# Nanobody design against the copper acquisition factor BIM1-like domain-containing protein

The target is the copper acquisition factor BIM1-like domain-containing protein from Hypocreomycetidae.

Target sequence: MRSSLVSLGLASLASAHFLVTSPASIGFDEKVEGNAPCGGFQPDLSNSSQLVDFHAGGDAIALRLTHTQATWLFRVTDDPTAQSGWEQVFPIVMQSGLGDFCEPQITIPDKFVGKKGVIGVAVNAPDGILYQCISANFVEGVNSKAPSACKNSSIKVDFSSDPQLTALLGSGGSGSSSSSNSSSPSSTKGSAPSASPTHNAAASLSGALSLWTVALLGGAFML

Starting nanobody, numbered sequentially along the chain: EVQLVESGGGLVQTGDSLRLSCAASGSISNIVSMAWFRQAPGKQRELVARVFFDGTLAYADFAKVRFTISRDTAKQTVYLQMSSLRPEDTAVYYCAVQNLLNQYWGQGTQVTVSS

Predicted starting complex, target first:
């Protein structure tokens, strides 16, 4: 007997994950990164050592993806529990190729200036959605010079749409149980593309940006 | 290399209007936003106005009433119409274009508003 037990089949465990390389996140643990809303970590906005200053007029978020492809969402809330109030702050994008991805100028809505809040980064990879959070003081101004961590590998980034990520906006907590989605009725309509289905600005903005990606698909078709 | 070129700055009097223009010297793909920033001596660079690719606008509080941002997407050009100028508007005005991976900055154009 001998044997050989177990040895064999369990080797490959390349679990998908991503890292926030700048600014410092509130924590990372690849085993729980799939736990909404912050990857198994709880923001504590009363803990000043957890907070980074983030310029609302534009500041960088640098990331590293360990998958070859995924879709990104950047969102913000002033809910100290990070459970609700999520607003999109950058178009949903798809990264092709693993490695570093930096967005040098993420902007935050003016209403957050002078407040503390949470920036959420979510990625939809083939094996599920992963989360990290950054606790921040939102300060006035722009950081026009990217930090040294802000670099890009040989990757491609395109506008995209992702309903699973879009569902993380707004209430966030009842996303997929939008069993009321069934009430996404039949749009009785072949409507013109202009309709804004929801009035919520953030969701509408995402929808608009998503329509932009649809236009890209249509653009390839139209050309 | 793509470059952003601002024009339309200059010396004007309080109450005057100016229109700034900014054009890209080549094609920039996947534009997310175009914006105007300004920097007065001794101050941080600050947003004036931004237009997103879907037409959504954002203005700094000081600009909401007196300034208007607009763009010509076909020409990759962004404009800032400034009305009722005041001495406090004196600054270098910078054009910015953001695409998915990069932020492009112009060299800036000086606006000086005298009493």
């Amino acid at each position: 007997m001998r044997s050989s037990l177990v040895s064999l089949g369990l080797a490959s465990l390349a679990s998908a994950h991503f890292l926030v390389t700048s600014p410092a996140s509130i924590g990372f643990d690849e085993k729980v990164e799939g736990n909404a809303p912050c990857g198994g970590f709880q923001p504590d906005l009363s803990n000043s050592s957890q907070l980074v200053d983030f310029h609302a007029g534009g500041d960088a978020i640098a990331l590293r993806l360990t998958h070859t492809q995924a879709t990104w969402l950047f969102r913000v809330t002033d809910d100290p529990t990070a459970q609700s109030g999520w607003e999109q702050v950058f178009p949903i994008v798809m990264q092709s190729g693993l490695g570093d991805f930096c967005e040098p100028q993420i902007t935050i809505p003016d209403k957050f200036v002078g407040k503390k809040g949470v920036i959420g980064v979510a990625v939809n990879a083939p094996d599920g959605i992963l989360y990290q959070c950054i606790s921040a003081n939102f300060v006035e101004g722009v950081n026009s010079k990217a930090p040294s961590a802000c670099k890009n590998s040989s990757i491609k980034v395109d506008f995209s749409s992702d309903p699973q990520l879009t569902a993380l906006l707004g209430s966030g907590g009842s996303g997929s149980s939008s069993s009321s989605n069934s009430s996404s009725p039949s749009s009785t309509k072949g409507s013109a593309p202009s309709a804004s289905p929801t009035h919520n600005a953030a969701a509408s903005l995402s929808g608009a940006l998503s329509l932009w990606t649809v236009a890209l698909l249509g653009g390839a078709f139209m050309l | 290399e793509v470059q952003l070129v601002e024009s339309g700055g200059g010396l004007v009097q309080t109450g005057d209007s100016l229109r700034l223009s900014c054009a890209a010297s080549g094609s920039i793909s996947n534009i997310v936003s175009m914006a105007w920033f300004r920097q007065a001596p001794g101050k941080q660079r600050e947003l004036v106005a931004r237009v997103f690719f879907d037409g959504t606008l954002a203005y700094a509080d000081f600009a909401k009433v007196r300034f208007t941002i607009s763009r010509d997407t076909a020409k990759q050009t962004v404009y800032l119409q400034m009305s009722s100028l005041r001495p406090e508007d004196t600054a270098v005005y910078y054009c910015a274009v953001q695409n998915l991976l990069n932020q492009y900055w112009g060299q800036g154009t000086q606006v000086t508003v005298s009493s």

Every structure and every effect on binding described here comes from a structure prediction model's scoring of the interface, and none has been measured.

## Trial 1: A58R and Q103L

Binder residue Ala58, in CDR2, has no steady contact with the target. Gln103, in CDR3, rests on the target's Gln105. The trial makes both residues larger or greasier: A58R adds a long, positively charged side chain, and Q103L swaps an amide for a hydrocarbon.

The pair is predicted to be beneficial, and the variant becomes the reference. Arg58 now forms a salt bridge with the target's Asp110 and a hydrogen bond to the backbone of Ile108, while Leu103 covers Pro104 and Gln105. Opposite charges meeting at Asp110 probably help, though the trial cannot divide the credit between the two substitutions.

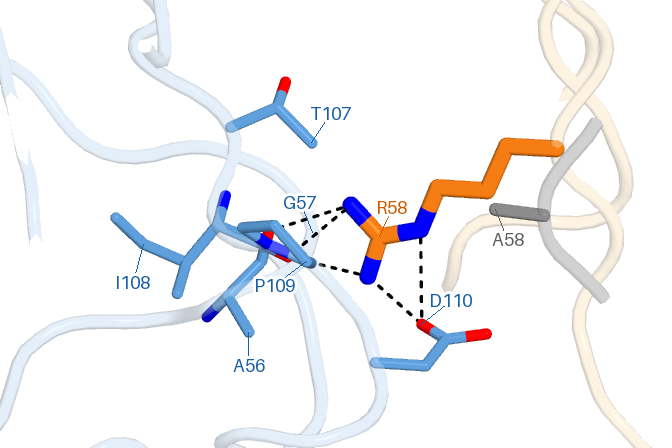
Close-up of A58R, with the old side chain gray, the new one orange, and target residues including Ile108 and Asp110 blue. In every panel, a dashed line is a polar contact in that particular model; some don't hold up in repeat predictions, and the text doesn't count them.

## Trial 2: I31L and Q98K

Ile31, in CDR1, only grazes the target's Phe159. Gln98, in CDR3, does more: its side chain hydrogen-bonds to the target's Glu103 and to the backbone of Gln105. I31L is a subtle change of shape, whereas Q98K introduces a positive charge beside an acid.

This variant is a far poorer predicted binder, so the reference stays. Lys98 does gain a salt bridge with Glu103 and leans on Pro104, but the bond to Gln105 is gone. The pose also shifts, costing the binder's Val32, Phe37 and Phe52 contacts with Phe159, Val142 and Leu211. A matched charge apparently does not repay those losses.

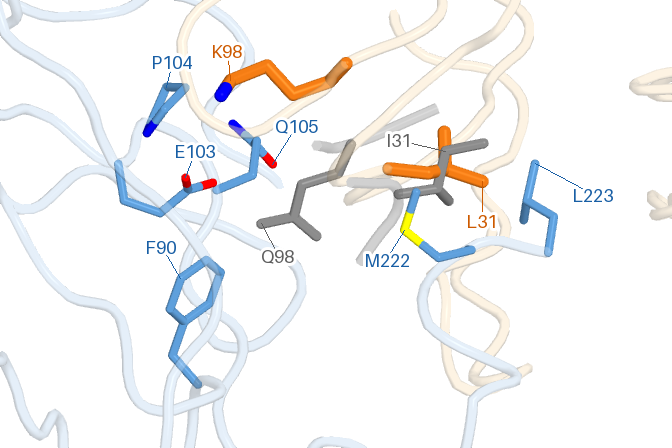
Close-up of Q98K and I31L, with target residues including Phe90, Glu103, Pro104 and Gln105.

## Trial 3: L101Y

Leu101 sits in CDR3 with its side chain against the target's Phe101 and Val157. L101Y, made alone, replaces it with a larger aromatic ring that carries a hydroxyl.

The substitution is predicted to be deleterious, and the reference is unchanged. Tyr101 keeps its contact with Val157 and adds a hydrogen bond to that residue's backbone, but it leaves Phe101. Elsewhere, the binder's Phe52 and Thr56 let go of Leu211. The extra bulk may be hard to accommodate here.

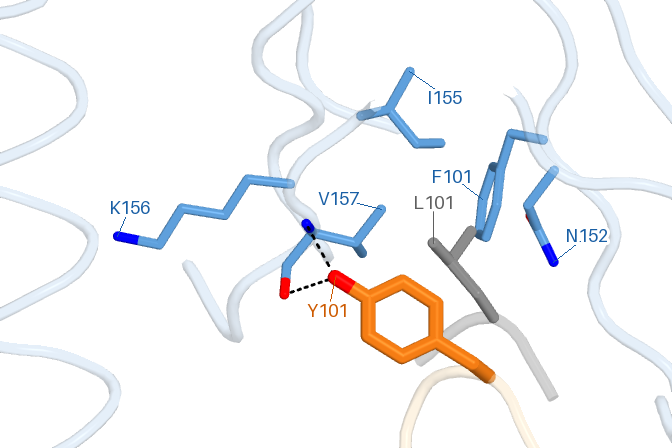
Close-up of L101Y, with target residues including Phe101, Asn152 and Val157.

## Trial 4: T56I

In CDR2, Thr56 lies against the target's Leu211. T56I keeps the branched shape but exchanges a hydroxyl for more hydrocarbon.

Predicted binding is essentially unchanged; the substitution is neutral and is not carried forward. Ile56 still meets Leu211, yet Phe52 loses that same residue and Arg58 loses its salt bridge with Asp110. The greasier side chain may offset these losses, but the contacts alone do not settle it.

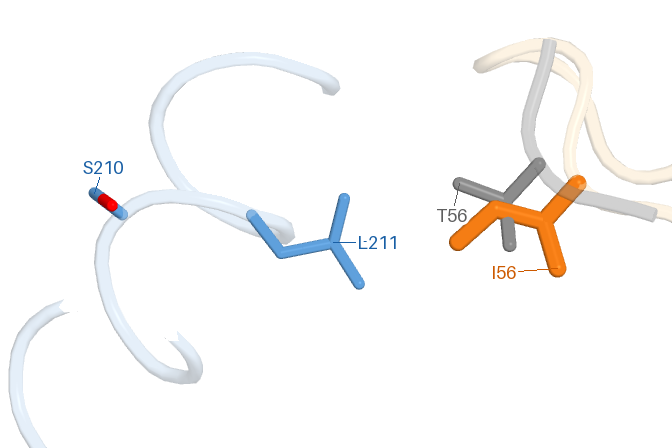
Close-up of T56I, with target residues Ser210 and Leu211.

## Trial 5: I31F and L100D

Leu100, in CDR3, is buried among the target's Phe90, Val93, Val157, Asp158 and Phe159. L100D puts a negative charge in that largely nonpolar setting. Alongside it, I31F enlarges the CDR1 residue that grazes Phe159.

Together the substitutions are predicted to be strongly deleterious, and the reference stands. The model no longer places the binder reliably, so no new contacts can be read. An acid among greasy side chains, with the target's own Asp158 nearby, is a plausible cause, although I31F is not cleared.

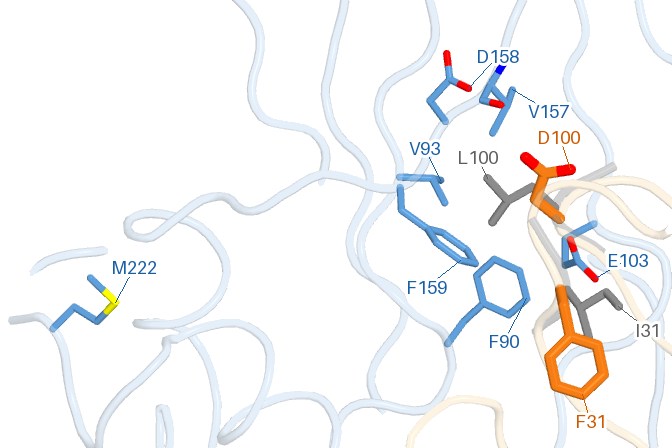
Close-up of L100D and I31F, with target residues including Phe90, Val157, Asp158 and Phe159.

## Trial 6: L101G

The trial returns to Leu101 in CDR3, still resting on the target's Phe101 and Val157. L101G removes the side chain entirely.

The result is a better predicted binder, which becomes the reference. Gly101 gives up the greasy contacts, but its own backbone now hydrogen-bonds to the target's Glu103 and Asn152. In CDR1, Asn30 gains hydrogen bonds to Asp158 and to the backbone of Val157; in CDR2, Phe52 reaches Thr107 while Phe53 leaves Pro91. With no side chain in the way, the loop can probably approach more closely.

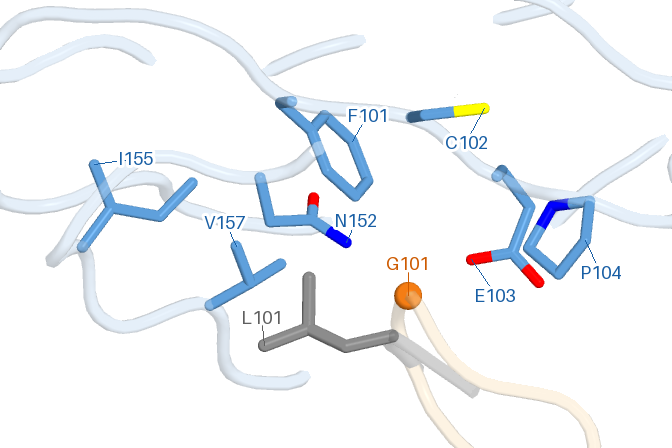
Close-up of L101G, with target residues including Phe101, Glu103, Asn152 and Val157.

## Trial 7: F53N and N99Q

Phe53, in CDR2, now has no steady partner on the target, and Asn99, in CDR3, merely brushes Glu103. F53N trades an aromatic ring for a small polar group; N99Q lengthens an amide side chain slightly.

The pair is predicted to be beneficial, and both substitutions are carried forward. Neither new residue gains a firm contact: Asn53 has none, and Gln99 still only brushes Glu103. The pose shifts, however, and the framework residue Leu47 comes to rest on the target's Val142. The direct contacts do not explain the gain or show which substitution matters.

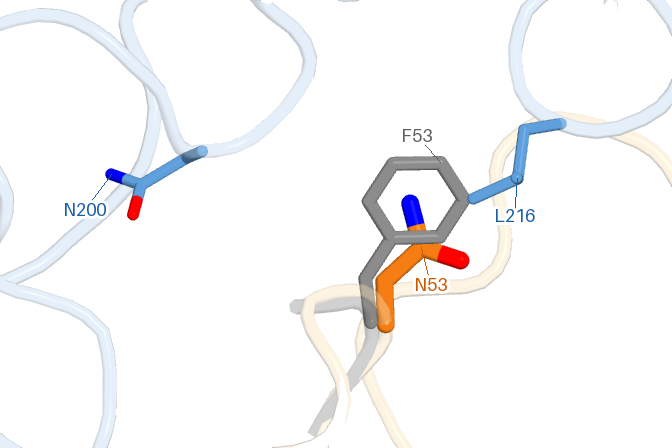
Close-up of F53N, with the old binder laid onto the new pose and target residues Asn200 and Leu216.

## Trial 8: D54G and G101I

Asp54, in CDR2, lightly touches the target's Ser194, and Gly101 holds Glu103 and Asn152 through its backbone. D54G deletes a charged side chain, while G101I puts a branched, greasy one back into CDR3.

This is a far poorer predicted binder, and the reference remains. Ile101 covers Phe101, Asn152 and Val157, but the backbone bonds at this position disappear. As the pose shifts, Asn30 loses both its hydrogen bonds and Leu100 loses Phe90; new contacts from Val32 and Phe52 to Trp212 do not compensate. Bulk at position 101 is the likelier culprit, though D54G came with it.

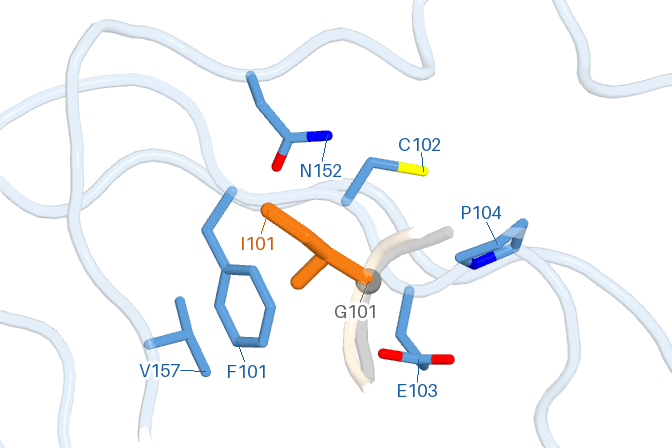
Close-up of G101I, with target residues including Phe101, Glu103, Asn152 and Val157.

## Trial 9: N30Y

Asn30, in CDR1, hydrogen-bonds to the target's Asp158 and to the backbone of Val157, and also lies against Phe159. N30Y, tried alone, offers a large aromatic ring instead of a compact amide.

The substitution is predicted to be deleterious, so Asn30 stays. Tyr30 keeps the bond to Asp158 and rests on Asp158 and Phe159, but the bond to Val157 is lost and the pose moves. Added aromatic surface seems a poor exchange for that polar contact.

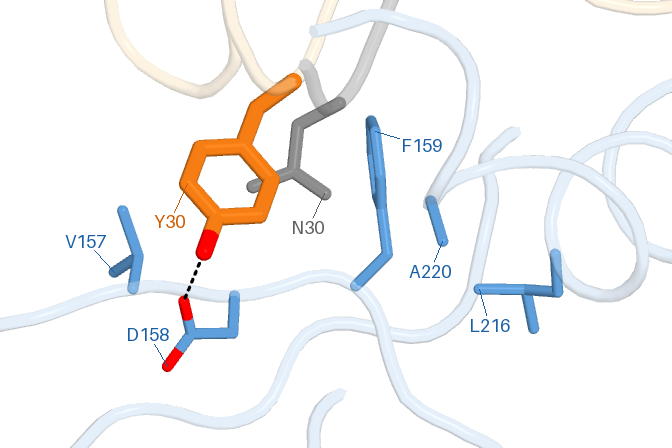
Close-up of N30Y, with target residues including Val157, Asp158 and Phe159.

## Trial 10: D54N and R58F

Arg58 pairs with the target's Asp110 and hydrogen-bonds to the backbones of Ala56 and Ile108. R58F replaces its charge with an aromatic ring. D54N neutralizes the nearby CDR2 acid that brushes Ser194.

The combination is a poorer predicted binder, and the reference holds. Asn54 gains a hydrogen bond to the backbone of Leu211, but Phe58 finds no steady contact. The pose shifts, and Phe52 moves from Thr107 to Trp212. Phenylalanine cannot answer the charge of Asp110, which probably contributes.

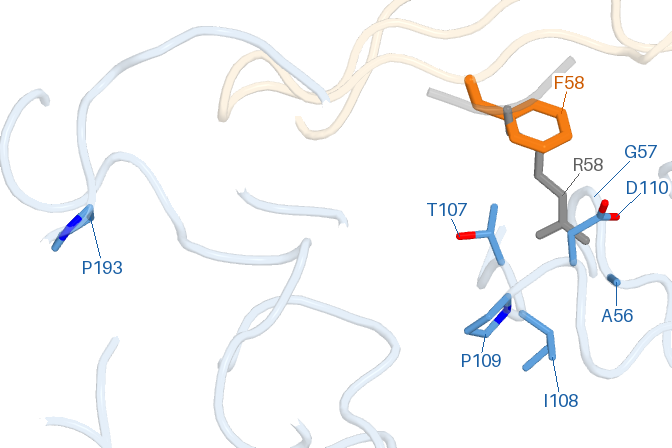
Close-up of R58F, with target residues including Ala56, Ile108 and Asp110.

## Trial 11: N30R and F52L

N30R revisits the CDR1 residue bonded to Asp158 and the backbone of Val157, this time with a long positive side chain. F52L shrinks the CDR2 aromatic that rests on the target's Thr107.

The pair is predicted to be deleterious and is not kept. Arg30 retains the bond to Val157's backbone and lies along Asp158, but no salt bridge appears and Phe159 is lost. Leu52 just brushes Thr107. Less contact surface at position 52 may add to the cost; the two effects cannot be separated.

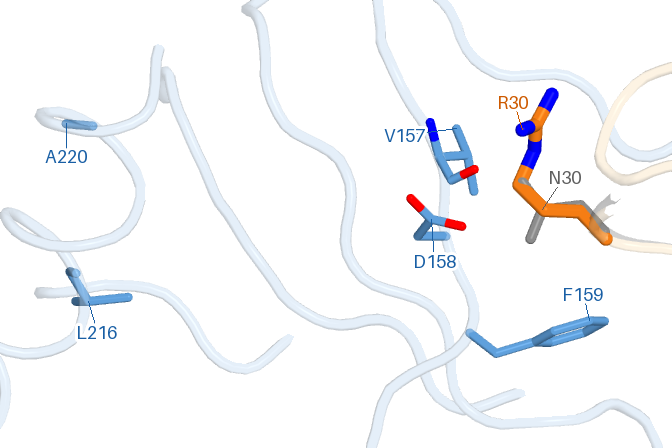
Close-up of N30R, with target residues including Val157, Asp158 and Phe159.

## Trial 12: F52Y and T56I

F52Y adds a hydroxyl to the ring resting on Thr107. T56I returns, but Thr56 no longer has a steady partner on the target in this reference.

The variant is predicted to be strongly deleterious, leaving the reference in place. Tyr52 makes a hydrogen bond to Thr107, Ile56 touches nothing firmly, and the shifted pose loses the contact between Leu47 and Val142. These changes do not account for so large a drop. T56I was neutral alone in an earlier reference, which casts suspicion on F52Y without proving it.

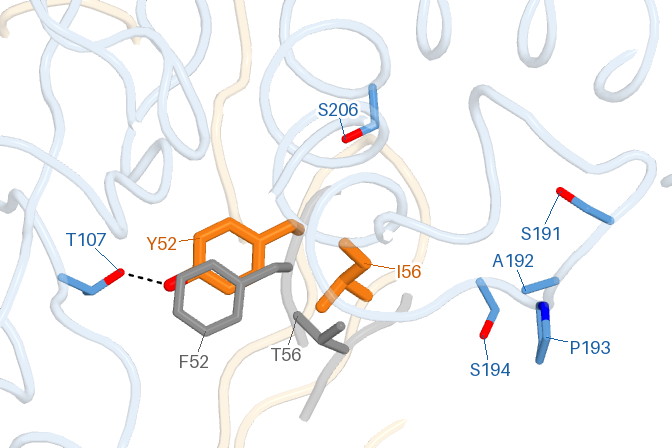
Close-up of T56I and F52Y, with target residues including Thr107, Ser194 and Ser206.

## Trial 13: R50H and R58T

Two CDR2 arginines change at once. Arg50 hydrogen-bonds to the target's Gln105 and to the backbone of Gly57; Arg58 serves Asp110, Ala56 and Ile108. R50H and R58T both install shorter side chains.

Together they make a far poorer predicted binder, and the reference is retained. The model finds no reliable placement, so the new residues' contacts are unknown. Thr58 has no charge to pair with Asp110, a likely part of the problem.

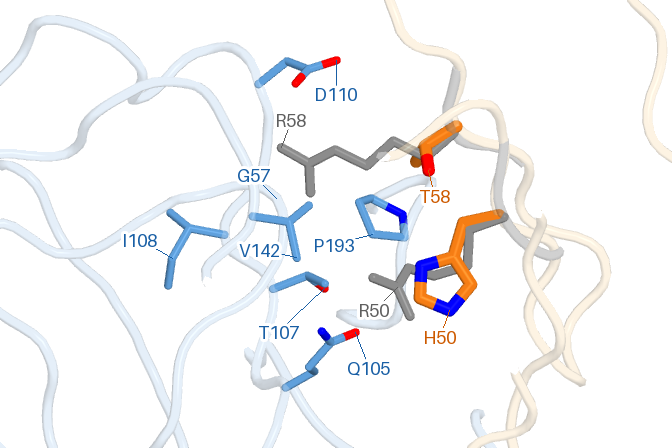
Close-up of R58T and R50H, with the variant laid onto the earlier design's pose and target residues including Gly57, Gln105 and Asp110.

## Trial 14: R50I and F52L

R50I removes the polar, charged end of the residue that bonds to Gln105 and Gly57's backbone. F52L again shortens the aromatic resting on Thr107.

The predicted effect is strongly deleterious, and neither substitution is adopted. Ile50 and Leu52 both lack steady contacts, the pose shifts, and Arg58 loses its bond to Ala56's backbone. A hydrocarbon side chain cannot replace Arg50's hydrogen bonds, which plausibly accounts for part of the loss.

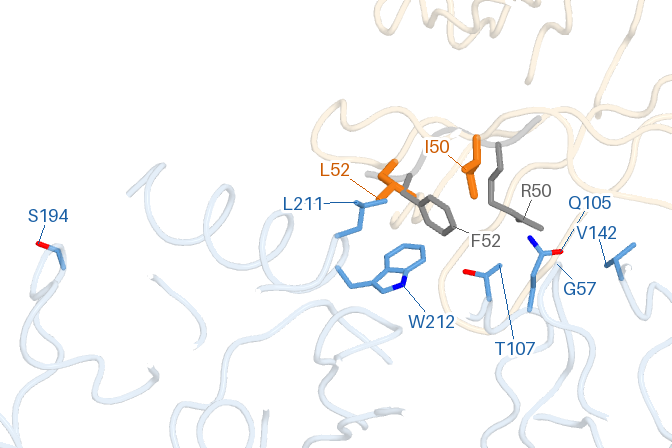
Close-up of R50I and F52L, with target residues including Gly57, Gln105 and Thr107.

## Trial 15: R58E and G101L

R58E reverses the charge facing the target's Asp110. G101L restores the original CDR3 leucine where Gly101's backbone now bonds to Glu103 and Asn152.

This variant is a far poorer predicted binder, and the reference survives. No dependable pose emerges to show new contacts. Repulsion between Glu58 and Asp110 is a reasonable suspect, but the loss of glycine may contribute as well.

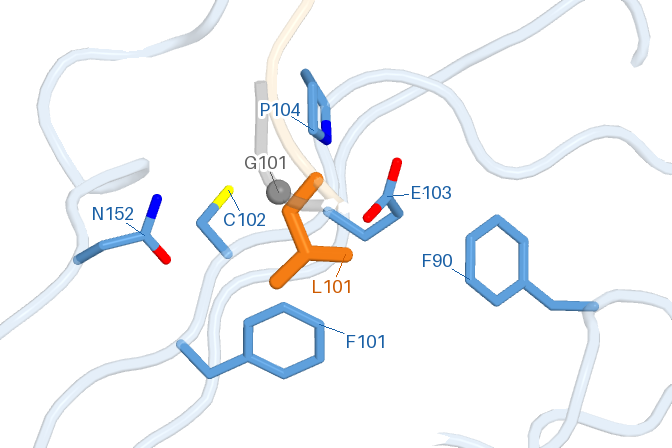
Close-up of G101L, with the variant laid onto the earlier design's pose and target residues including Phe101, Glu103 and Asn152.

## Trial 16: T56Y and L100F

T56Y places a large ring at a CDR2 position without a steady partner. L100F does the same in CDR3, where Leu100 touches Phe90, Val93, Val157, Asp158 and Phe159.

The pair is predicted to be strongly deleterious, and the reference is unchanged. Tyr56 finds Trp212, but Phe100 keeps only Val157. The pose shifts, Asn30 loses both hydrogen bonds, and Val32 leaves Phe159. The larger ring probably suits the Leu100 site poorly, with T56Y a possible accomplice.

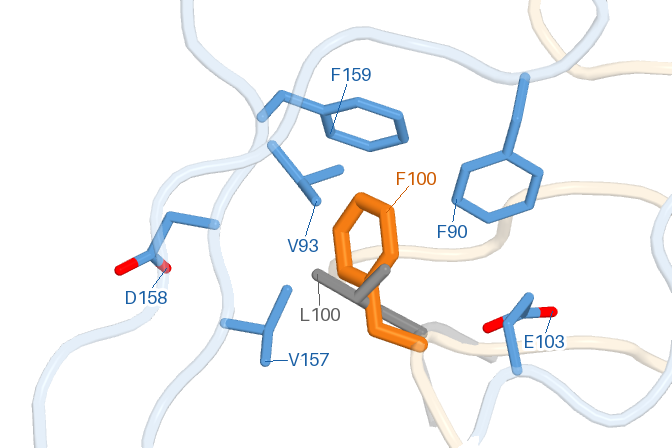
Close-up of L100F, with the old binder laid onto the new pose and target residues including Phe90, Val157 and Phe159.

## The best design

The best design is the reference from trial 7, carrying A58R, Q103L, L101G, F53N and N99Q. It is a far better predicted binder than the starting nanobody, and its modelled interface is confident.

Best design sequence: EVQLVESGGGLVQTGDSLRLSCAASGSISNIVSMAWFRQAPGKQRELVARVFNDGTLRYADFAKVRFTISRDTAKQTVYLQMSSLRPEDTAVYYCAVQQLGNLYWGQGTQVTVSS

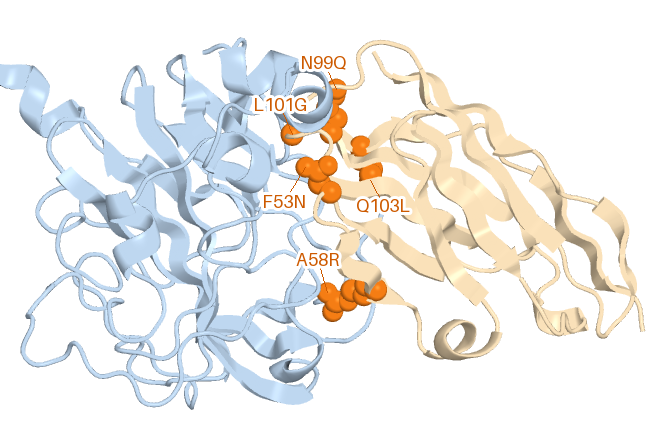
The whole final complex, with the target pale blue, the binder pale orange and the side chains that differ from the start shown as orange spheres.

## What this target wants from a binder

The clearest lesson is at position 101 in CDR3. Predictions favor glycine, whose backbone bonds to the target's Glu103 and Asn152. Tyrosine does worse than leucine when tested alone, and variants that restore isoleucine or leucine fare badly, though each carries a second substitution.

Next to it, position 100 favors leucine against Phe90, Val93, Val157 and Phe159; variants with an acid or a larger ring there are much poorer. Position 30 favors asparagine, compact and polar, to reach Asp158 and Val157's backbone. Tyrosine alone is worse, and arginine is worse in combination.

In CDR2, predictions favor arginine at 58, facing Asp110, and at 50, bonding to Gln105 and Gly57's backbone. Every replacement at either position loses ground, but always with a partner substitution. Phenylalanine at 52 looks worth keeping on similarly shared evidence. Glutamine at 98 also appears preferable to lysine, and leucine at 103 suits Pro104 and Gln105, though neither is isolated.

Position 56 tolerates threonine or isoleucine in one reference, so it offers little leverage. The gain from F53N and N99Q remains unexplained.

What to avoid is bulk at 101, charge at 100, and acids facing Asp110. The binder's Asp61 still sits near the target's Glu140, a like-charge pairing that no trial addresses.